Mutating a minibinder against a GRAM domain-containing protein

The target came from a GRAM domain-containing protein of Tremellales: MSLNTLSITSMDRFDLLPGEHVLTPRHTADIELKVPATLSGPKRTETADGFLWVTDHRVVFAARTVVAAYDAPPQLESLVIPYTTLLKCTFNLPTFSANHLLISFLPDPELGAASNLPAPGRGSSLEVKIIVGDGAGHGVWKRIEGERQRHEHHRSQGEVLPAYSS

The starting design was a 68-residue helical minibinder: SRARQQAIMDRGYTEMLDLYFAFQERYGARGRRFDRLNALALELQDLVKVGDYDRFLRVFREFKRVAQ

Computed backbone of the complex, before any changes:
């Protein structure tokens, strides 16, 4: 999982990983990312509106630059959550607010400091709330959960995974 | 076992979401039947969080009946 690391060429495009396929159309989305306190600052919440894609490798968010450039500090431009670090994805029906995805995840260990995210406290995870536009949230959640389960299944099968058997 | 009960509740919650949104597509998000369905959905959501398996099963049966 990494913050502001996505190579975005336009609101419709981002650089794909080798062999990566986009599984959904572009969806509008609003996100809320809770960032734990660090020595350099207090706990904070990063918000943005923009676009969401689900791929066979990751969940990808890119902020809508027009809004962020005009009125908001440019703190959240993109968020990338690979299924390798995606711990849990639930779809919630709150009484007094919008239905949303809630994703728990860890910073990408291969990126370390380059993930632009602090390590969570011991035994904790990072959390992002995603409100998907046009009533698409339930369908997007099903796609993410399906991909999460597929990746979990591959990991549990050991050395016979495609990465070893080419 | 507790792990098996939690897995059953998680799968039931997934099914509840499918029925809930199918109901809204067909009938809309209004009226006494939707209000009842919505209240049961919120109760099921809470029961999954607290892990009350026996009550989850009872409420889920009623939810499915209302969603028909």
């Amino acid at each position: 999982m990494s913050l502001n690391t996505l190579s975005i060429t336009s609101m419709d495009r981002f650089d794909l990983l080798p062999g990566e396929h986009v599984l959904t159309p572009r969806h509008t989305a609003d996100i809320e990312l809770k960032v734990p306190a660090t020595l350099s600052g207090p706990k904070r919440t990063e918000t943005a509106d923009g676009f969401l894609w689900v791929t066979d490798h990751r969940v990808v968010f890119a902020a809508r630059t027009v809004v962020a450039a005009y009125d908001a500090p440019p703190q959240l431009e993109s968020l990338v959550i690979p299924y390798t670090t995606l711990l849990k994805c639930t779809f919630n029906l709150p009484t007094f607010s919008a239905n949303h995805l809630l994703i728990s995840f860890l910073p990408d260990p291969e990126l370390g400091a380059a993930s632009n995210l602090p390590a969570p406290g011991r035994g904790s995870s990072l959390e992002v709330k995603i409100i998907v536009g046009d009533g698409a949230g339930h369908g997007v959640w099903k796609r993410i959960e399906g991909e999460r389960q597929r990746h979990e299944h591959h990991r549990s099968q050991g050395e016979v995974l495609p990465a070893y058997s080419s | 076992s507790r792990a098996r009960q939690q897995a059953i509740m998680d799968r039931g919650y997934t099914e509840m979401l499918d029925l809930y949104f199918a109901f809204q597509e067909r009938y809309g998000a209004r009226g006494r039947r939707f209000d009842r369905l919505n209240a049961l959905a919120l109760e099921l959501q809470d029961l999954v969080k607290v892990g009350d398996y026996d009550r989850f099963l009872r409420v889920f049966r009623e939810f499915k009946r209302v969603a028909q």

The target's site comprised a strand bearing Phe91 and Asn92, the loop from Leu93 to Asn99, and a helical surface with His138, Trp141 and Lys142. The binder faced it with its first two helices. All structures and changes in binding were computed, not measured. Each mutant was made from the best design so far, which I will call the parent.

1. We began with p.Leu17Thr, in the binder's first helix, where leucine lay against the target's Phe91, Leu93 and Trp141. The substitution was predicted to reduce affinity for the target sharply. No reliable bound arrangement emerged. Threonine was probably too short and polar to fill this hydrophobic patch.

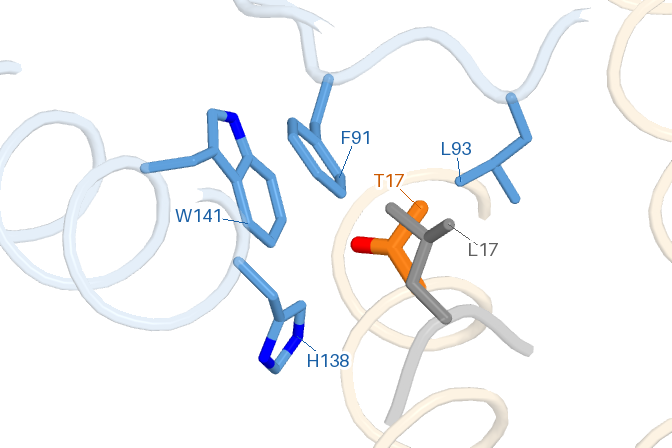
The binder's p.Leu17Thr, with the old side chain gray, the new one orange, and target Phe91, Leu93, His138 and Trp141 blue. The close-ups each come from a single predicted structure, whose polar contacts are dashed; the description keeps to bonds found in a majority of the models.

2. Next door, p.Asp18Glu lengthened an aspartate that hydrogen-bonded to the target's His138 and formed a salt bridge with its Lys142. Predicted status: affinity greatly diminished versus the parent. The mutant could not be placed with confidence. Since the charge was unchanged, the extra methylene may have pushed the carboxylate out of register with its partners.

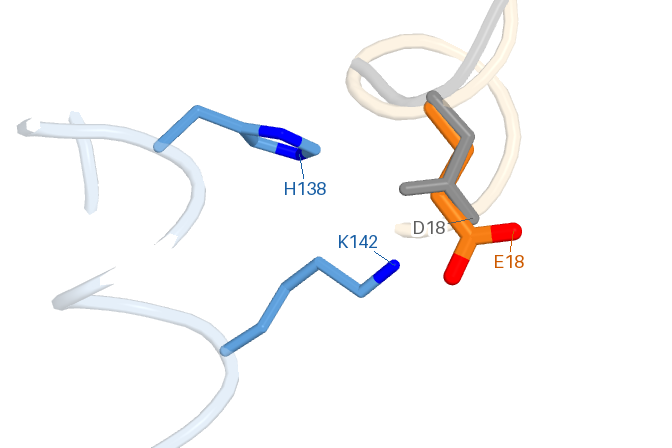
The binder's p.Asp18Glu beside target His138 and Lys142.

3. The mutation p.Tyr13Arg replaced a first-helix tyrosine that hydrogen-bonded to the backbone of target Phe91. By the model's reckoning, this mutant was a stronger binder than the parent, and it became the new parent. Arginine kept the backbone bond and added one to target Asn92, which its flexible reach and multiple donors probably made possible.

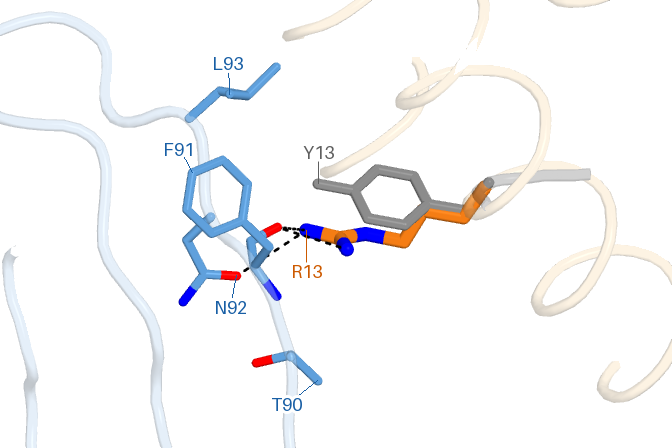
The binder's p.Tyr13Arg with target Thr90, Phe91, Asn92 and Leu93.

4. In p.Tyr20Glu + p.Ala41Val, the outgoing tyrosine had rested on target Leu93, while the alanine, in the second helix, only grazed it. The pair was predicted to reduce affinity severely, and no convincing complex formed. Placing a charge beside that leucine may have been costly, as may the bulk of valine, but the effects could not be separated.

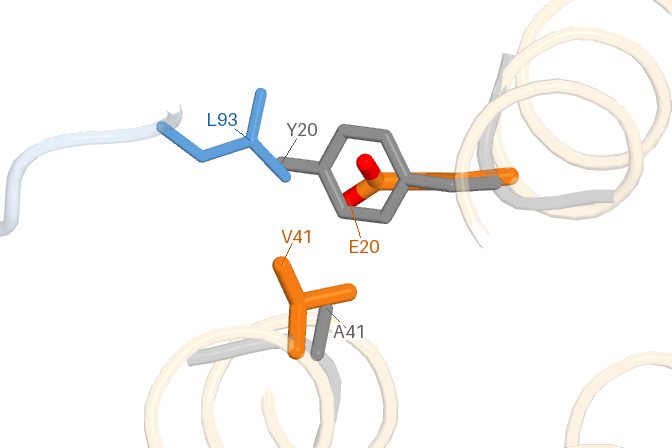
The p.Tyr20Glu + p.Ala41Val mutant laid onto the parent's pose, near target Leu93.

5. The pair p.Phe21Ser + p.Leu42Lys also spanned both helices. The binder's Phe21 had nestled against target Phe91, Leu93 and His138, and its Leu42 against target Leu93 and Thr95. Modelled status: affinity far below the parent's, with no dependable pose. Both mutations traded hydrophobic surface for polar groups, so either could have been responsible.

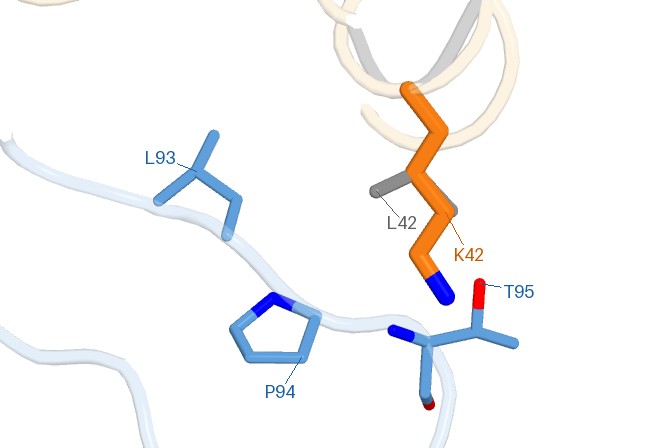
The binder's p.Leu42Lys, overlaid on the parent's pose, with target Leu93, Pro94 and Thr95.

6. With p.Tyr20Val, the binder's tyrosine resting on target Leu93 was changed alone. By the model's reckoning, this mutant was a much weaker binder than the parent, and its placement was uncertain. Hydrophobicity alone was apparently insufficient here, perhaps because valine lacked the ring's reach and suited a helix less well.

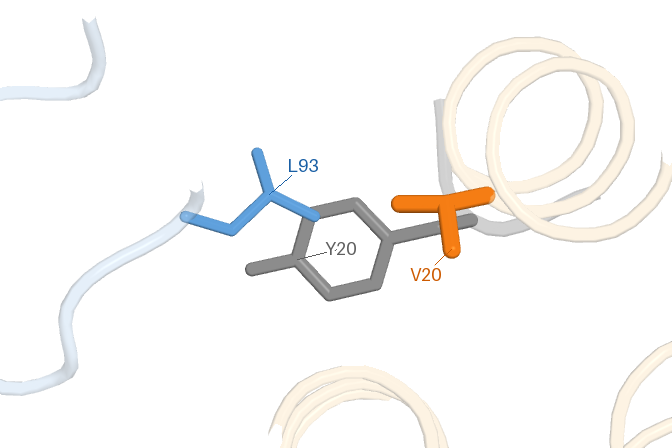
The binder's p.Tyr20Val next to target Leu93.

7. Then p.Arg13Gly removed the side chain that bonded to target Asn92 and the backbone of target Phe91. The substitution reduced predicted affinity. Glycine made no lasting contact, although binder Gln45 picked up a hydrogen bond to that same Phe91 backbone. This apparently did not make up for the lost bonds, or for glycine's tendency to loosen a helix.

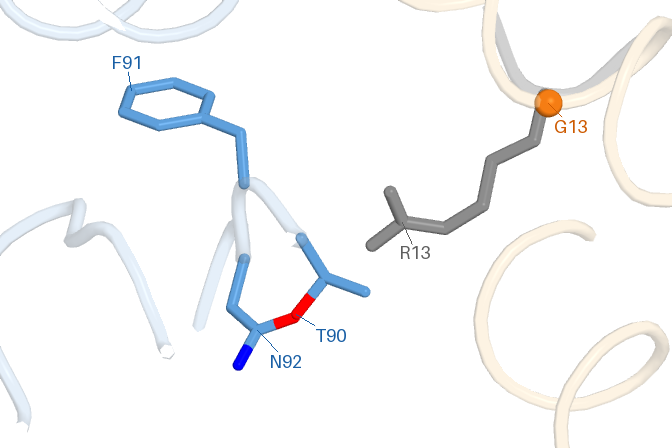
The binder's p.Arg13Gly with target Thr90, Phe91 and Asn92.

8. At the same position, p.Arg13Lys exchanged the arginine bonded to target Phe91 and Asn92 for another basic residue. Predicted status: affinity roughly retained. Lysine reproduced both hydrogen bonds, suggesting that a long, positively charged donor mattered more than the guanidinium group itself. The parent kept its arginine.

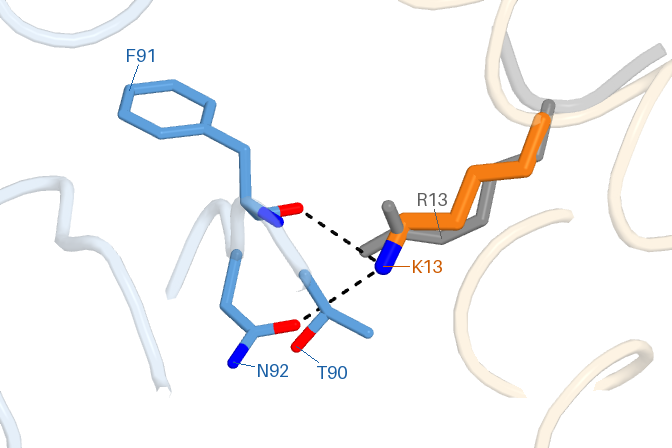
The binder's p.Arg13Lys facing target Thr90, Phe91 and Asn92.

9. In the second helix, p.Gln45Phe replaced a glutamine that both leaned on target Leu93 and hydrogen-bonded to its backbone. The model rated this mutant a far weaker binder than the parent and found no trustworthy pose. Phenylalanine could not supply that hydrogen bond, and its ring may also have crowded the loop.

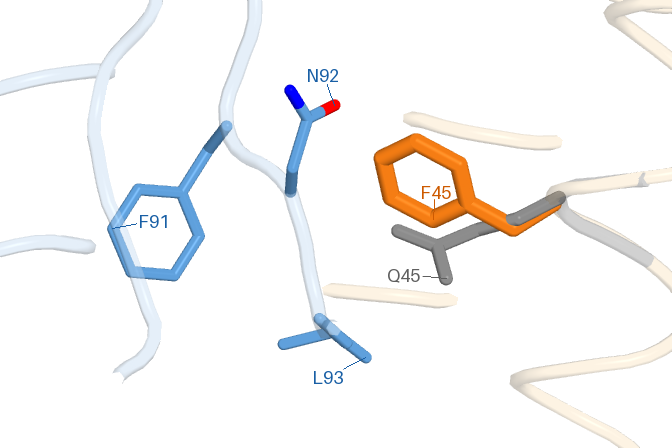
The binder's p.Gln45Phe, laid onto the parent's pose, with target Phe91, Asn92 and Leu93.

10. With p.Leu17Ile, an isomer took the place of the leucine touching target Phe91, Leu93 and Trp141. The substitution was predicted to reduce affinity greatly. Isoleucine still met the latter two but missed Phe91, and binder Leu42 lost its packing against target Leu93. Like threonine, isoleucine branches close to the backbone, so this position seemed to need leucine's shape as well as its hydrophobicity.

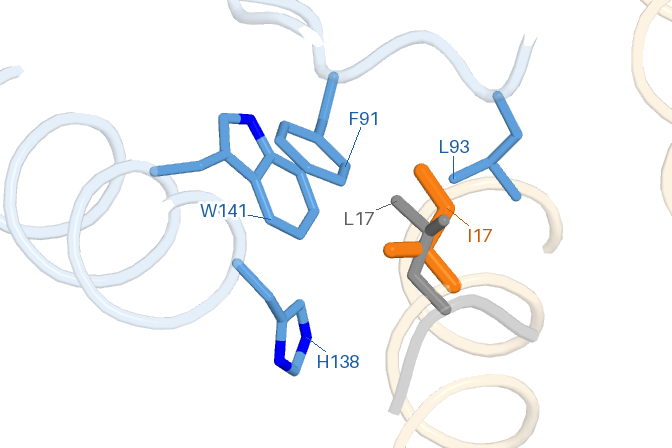
The binder's p.Leu17Ile among target Phe91, Leu93, His138 and Trp141.

11. The mutation p.Ala41Ser added a hydroxyl to the second-helix alanine that brushed target Leu93. Computed status: affinity about level with the parent's. Serine made the same glancing contact, while binder Leu42 no longer packed against that target leucine. This peripheral position apparently tolerated a small polar group, but the mutation was not carried forward.

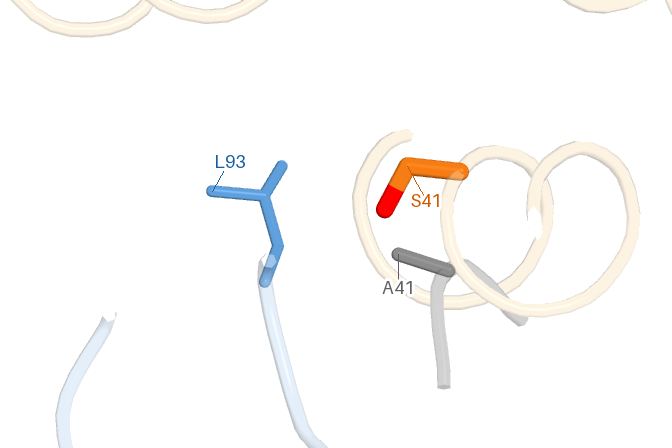
The binder's p.Ala41Ser near target Leu93.

12. In the first helix, p.Phe21Tyr put a hydroxyl on the ring that sat against target Phe91, Leu93 and His138. By the model's reckoning, the mutant bound far more weakly than the parent, with no well-defined complex. The hydroxyl may have lacked room, or been buried without a hydrogen-bonding partner.

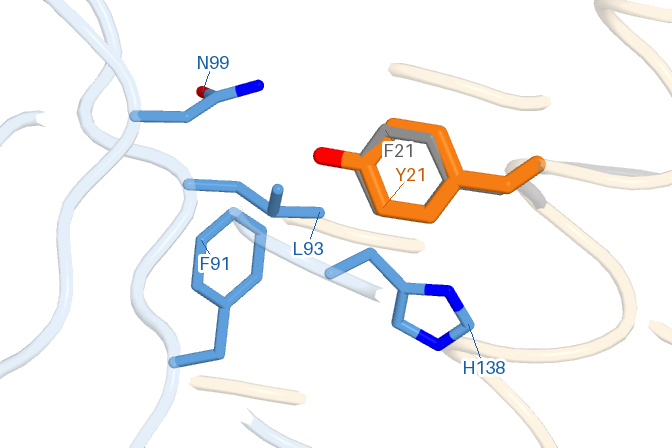
The binder's p.Phe21Tyr, overlaid on the parent's pose, with target Phe91, Leu93, Asn99 and His138.

13. The pair p.Asp18Ser + p.Phe21Ser replaced both the aspartate engaging target His138 and Lys142 and the ring covering target Phe91, Leu93 and His138. Together the substitutions reduced predicted affinity steeply, leaving the binding mode unresolved. Losing a salt bridge and aromatic packing was the likely cause, though neither serine was tested alone.

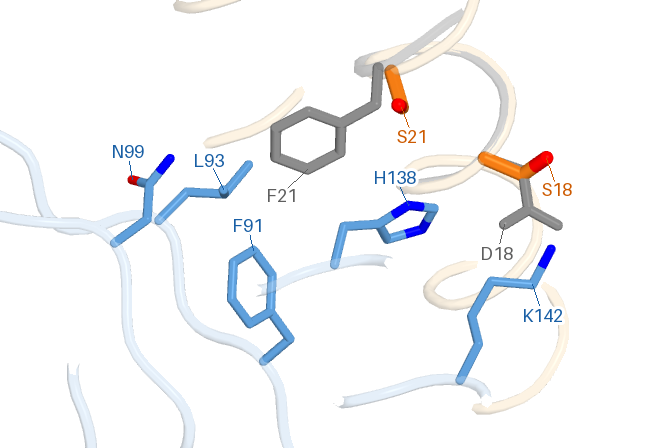
The p.Asp18Ser + p.Phe21Ser mutant laid onto the parent's pose, with target Phe91, Leu93, Asn99, His138 and Lys142.

14. In p.Arg13Tyr + p.Val66Glu, the arginine bonded to target Phe91 and Asn92 reverted to tyrosine, and a third-helix valine with no stable target contact became glutamate. Predicted status: affinity diminished versus the parent. Tyrosine kept only the bond to the target's Phe91 backbone, and glutamate made no regular contact. The earlier comparison of tyrosine and arginine pointed to the reversion, without excluding an effect of the glutamate.

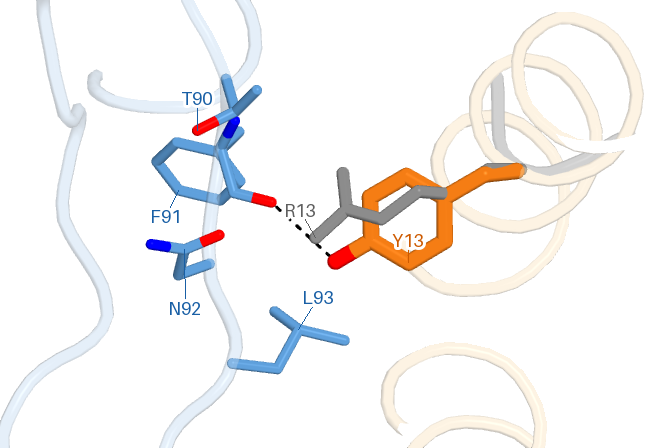
The binder's p.Arg13Tyr with target Thr90, Phe91, Asn92 and Leu93.

15. The mutation p.Asn38Arg changed a second-helix asparagine that had no persistent contact with the target. The model judged this mutant a stronger binder than the parent, which it replaced. Arginine hydrogen-bonded to the backbone of target Pro94 and Thr95, presumably spanning a gap too wide for asparagine.

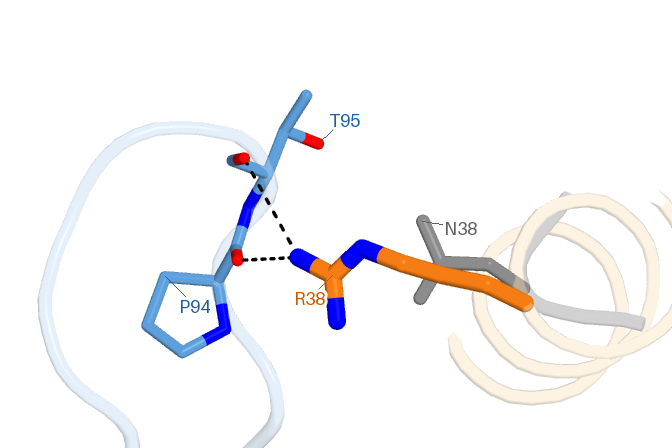
The binder's p.Asn38Arg beside target Pro94 and Thr95.

16. Also in the second helix, p.Leu42Val + p.Asp46Tyr altered a leucine lying against target Leu93 and Thr95 and an aspartate with no consistent target contact. The substitutions were predicted to enhance affinity, and both were kept. Valine only skimmed target Leu93, Pro94 and Thr95, and tyrosine found no steady partner, but binder Arg38 now packed against target Leu93 and hydrogen-bonded to target Asn99. The smaller valine may have made room for that arginine, although neither mutation could be credited alone.

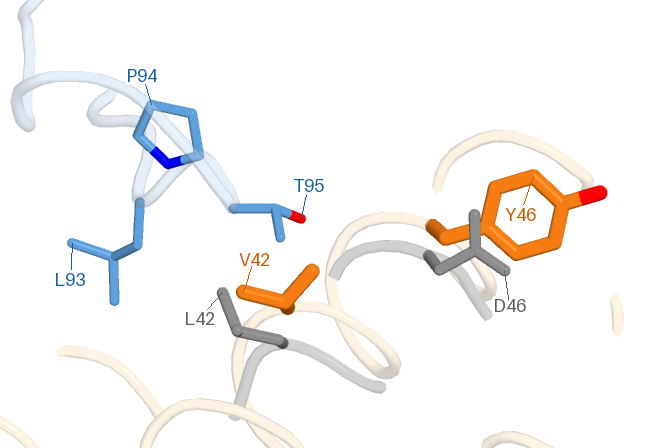
The binder's p.Leu42Val + p.Asp46Tyr with target Leu93, Pro94 and Thr95.

The best design overall thus carried p.Tyr13Arg + p.Asn38Arg + p.Leu42Val + p.Asp46Tyr. It was predicted to bind far better than the starting design, through a confidently modelled interface. Its sequence was: SRARQQAIMDRGRTEMLDLYFAFQERYGARGRRFDRLRALAVELQYLVKVGDYDRFLRVFREFKRVAQ

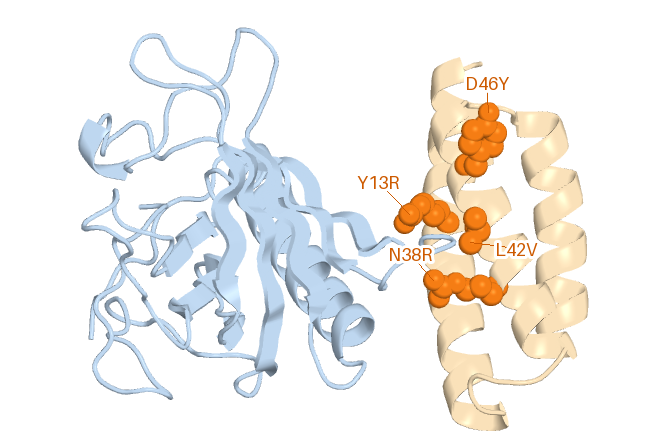
The whole final complex, with the target pale blue, the binder pale orange, and side chains that differ from the start as orange spheres.

So what did this target want? The predictions favored a closely fitted hydrophobic core, with the binder's Thr14, Leu17, Tyr20 and Phe21 covering the target's Phe91, Leu93 and Trp141. Around it they favored polar binder side chains of suitable length: a short acid, Asp18, for target His138 and Lys142; arginine or lysine at 13 for the target's strand; and Gln45 and Arg38 to bond with its loop backbone. Binder position 41 accepted alanine or serine, and valine served at 42, at least alongside Arg38 and Tyr46.

On the binder, the predictions argued against branching near the backbone at 17 or 20, a longer acid at 18, a hydroxyl on the ring at 21, and phenylalanine at 45. Even conservative mutations in the core were costly, so the favored course was to preserve it and add hydrogen bonds with long donors around the rim.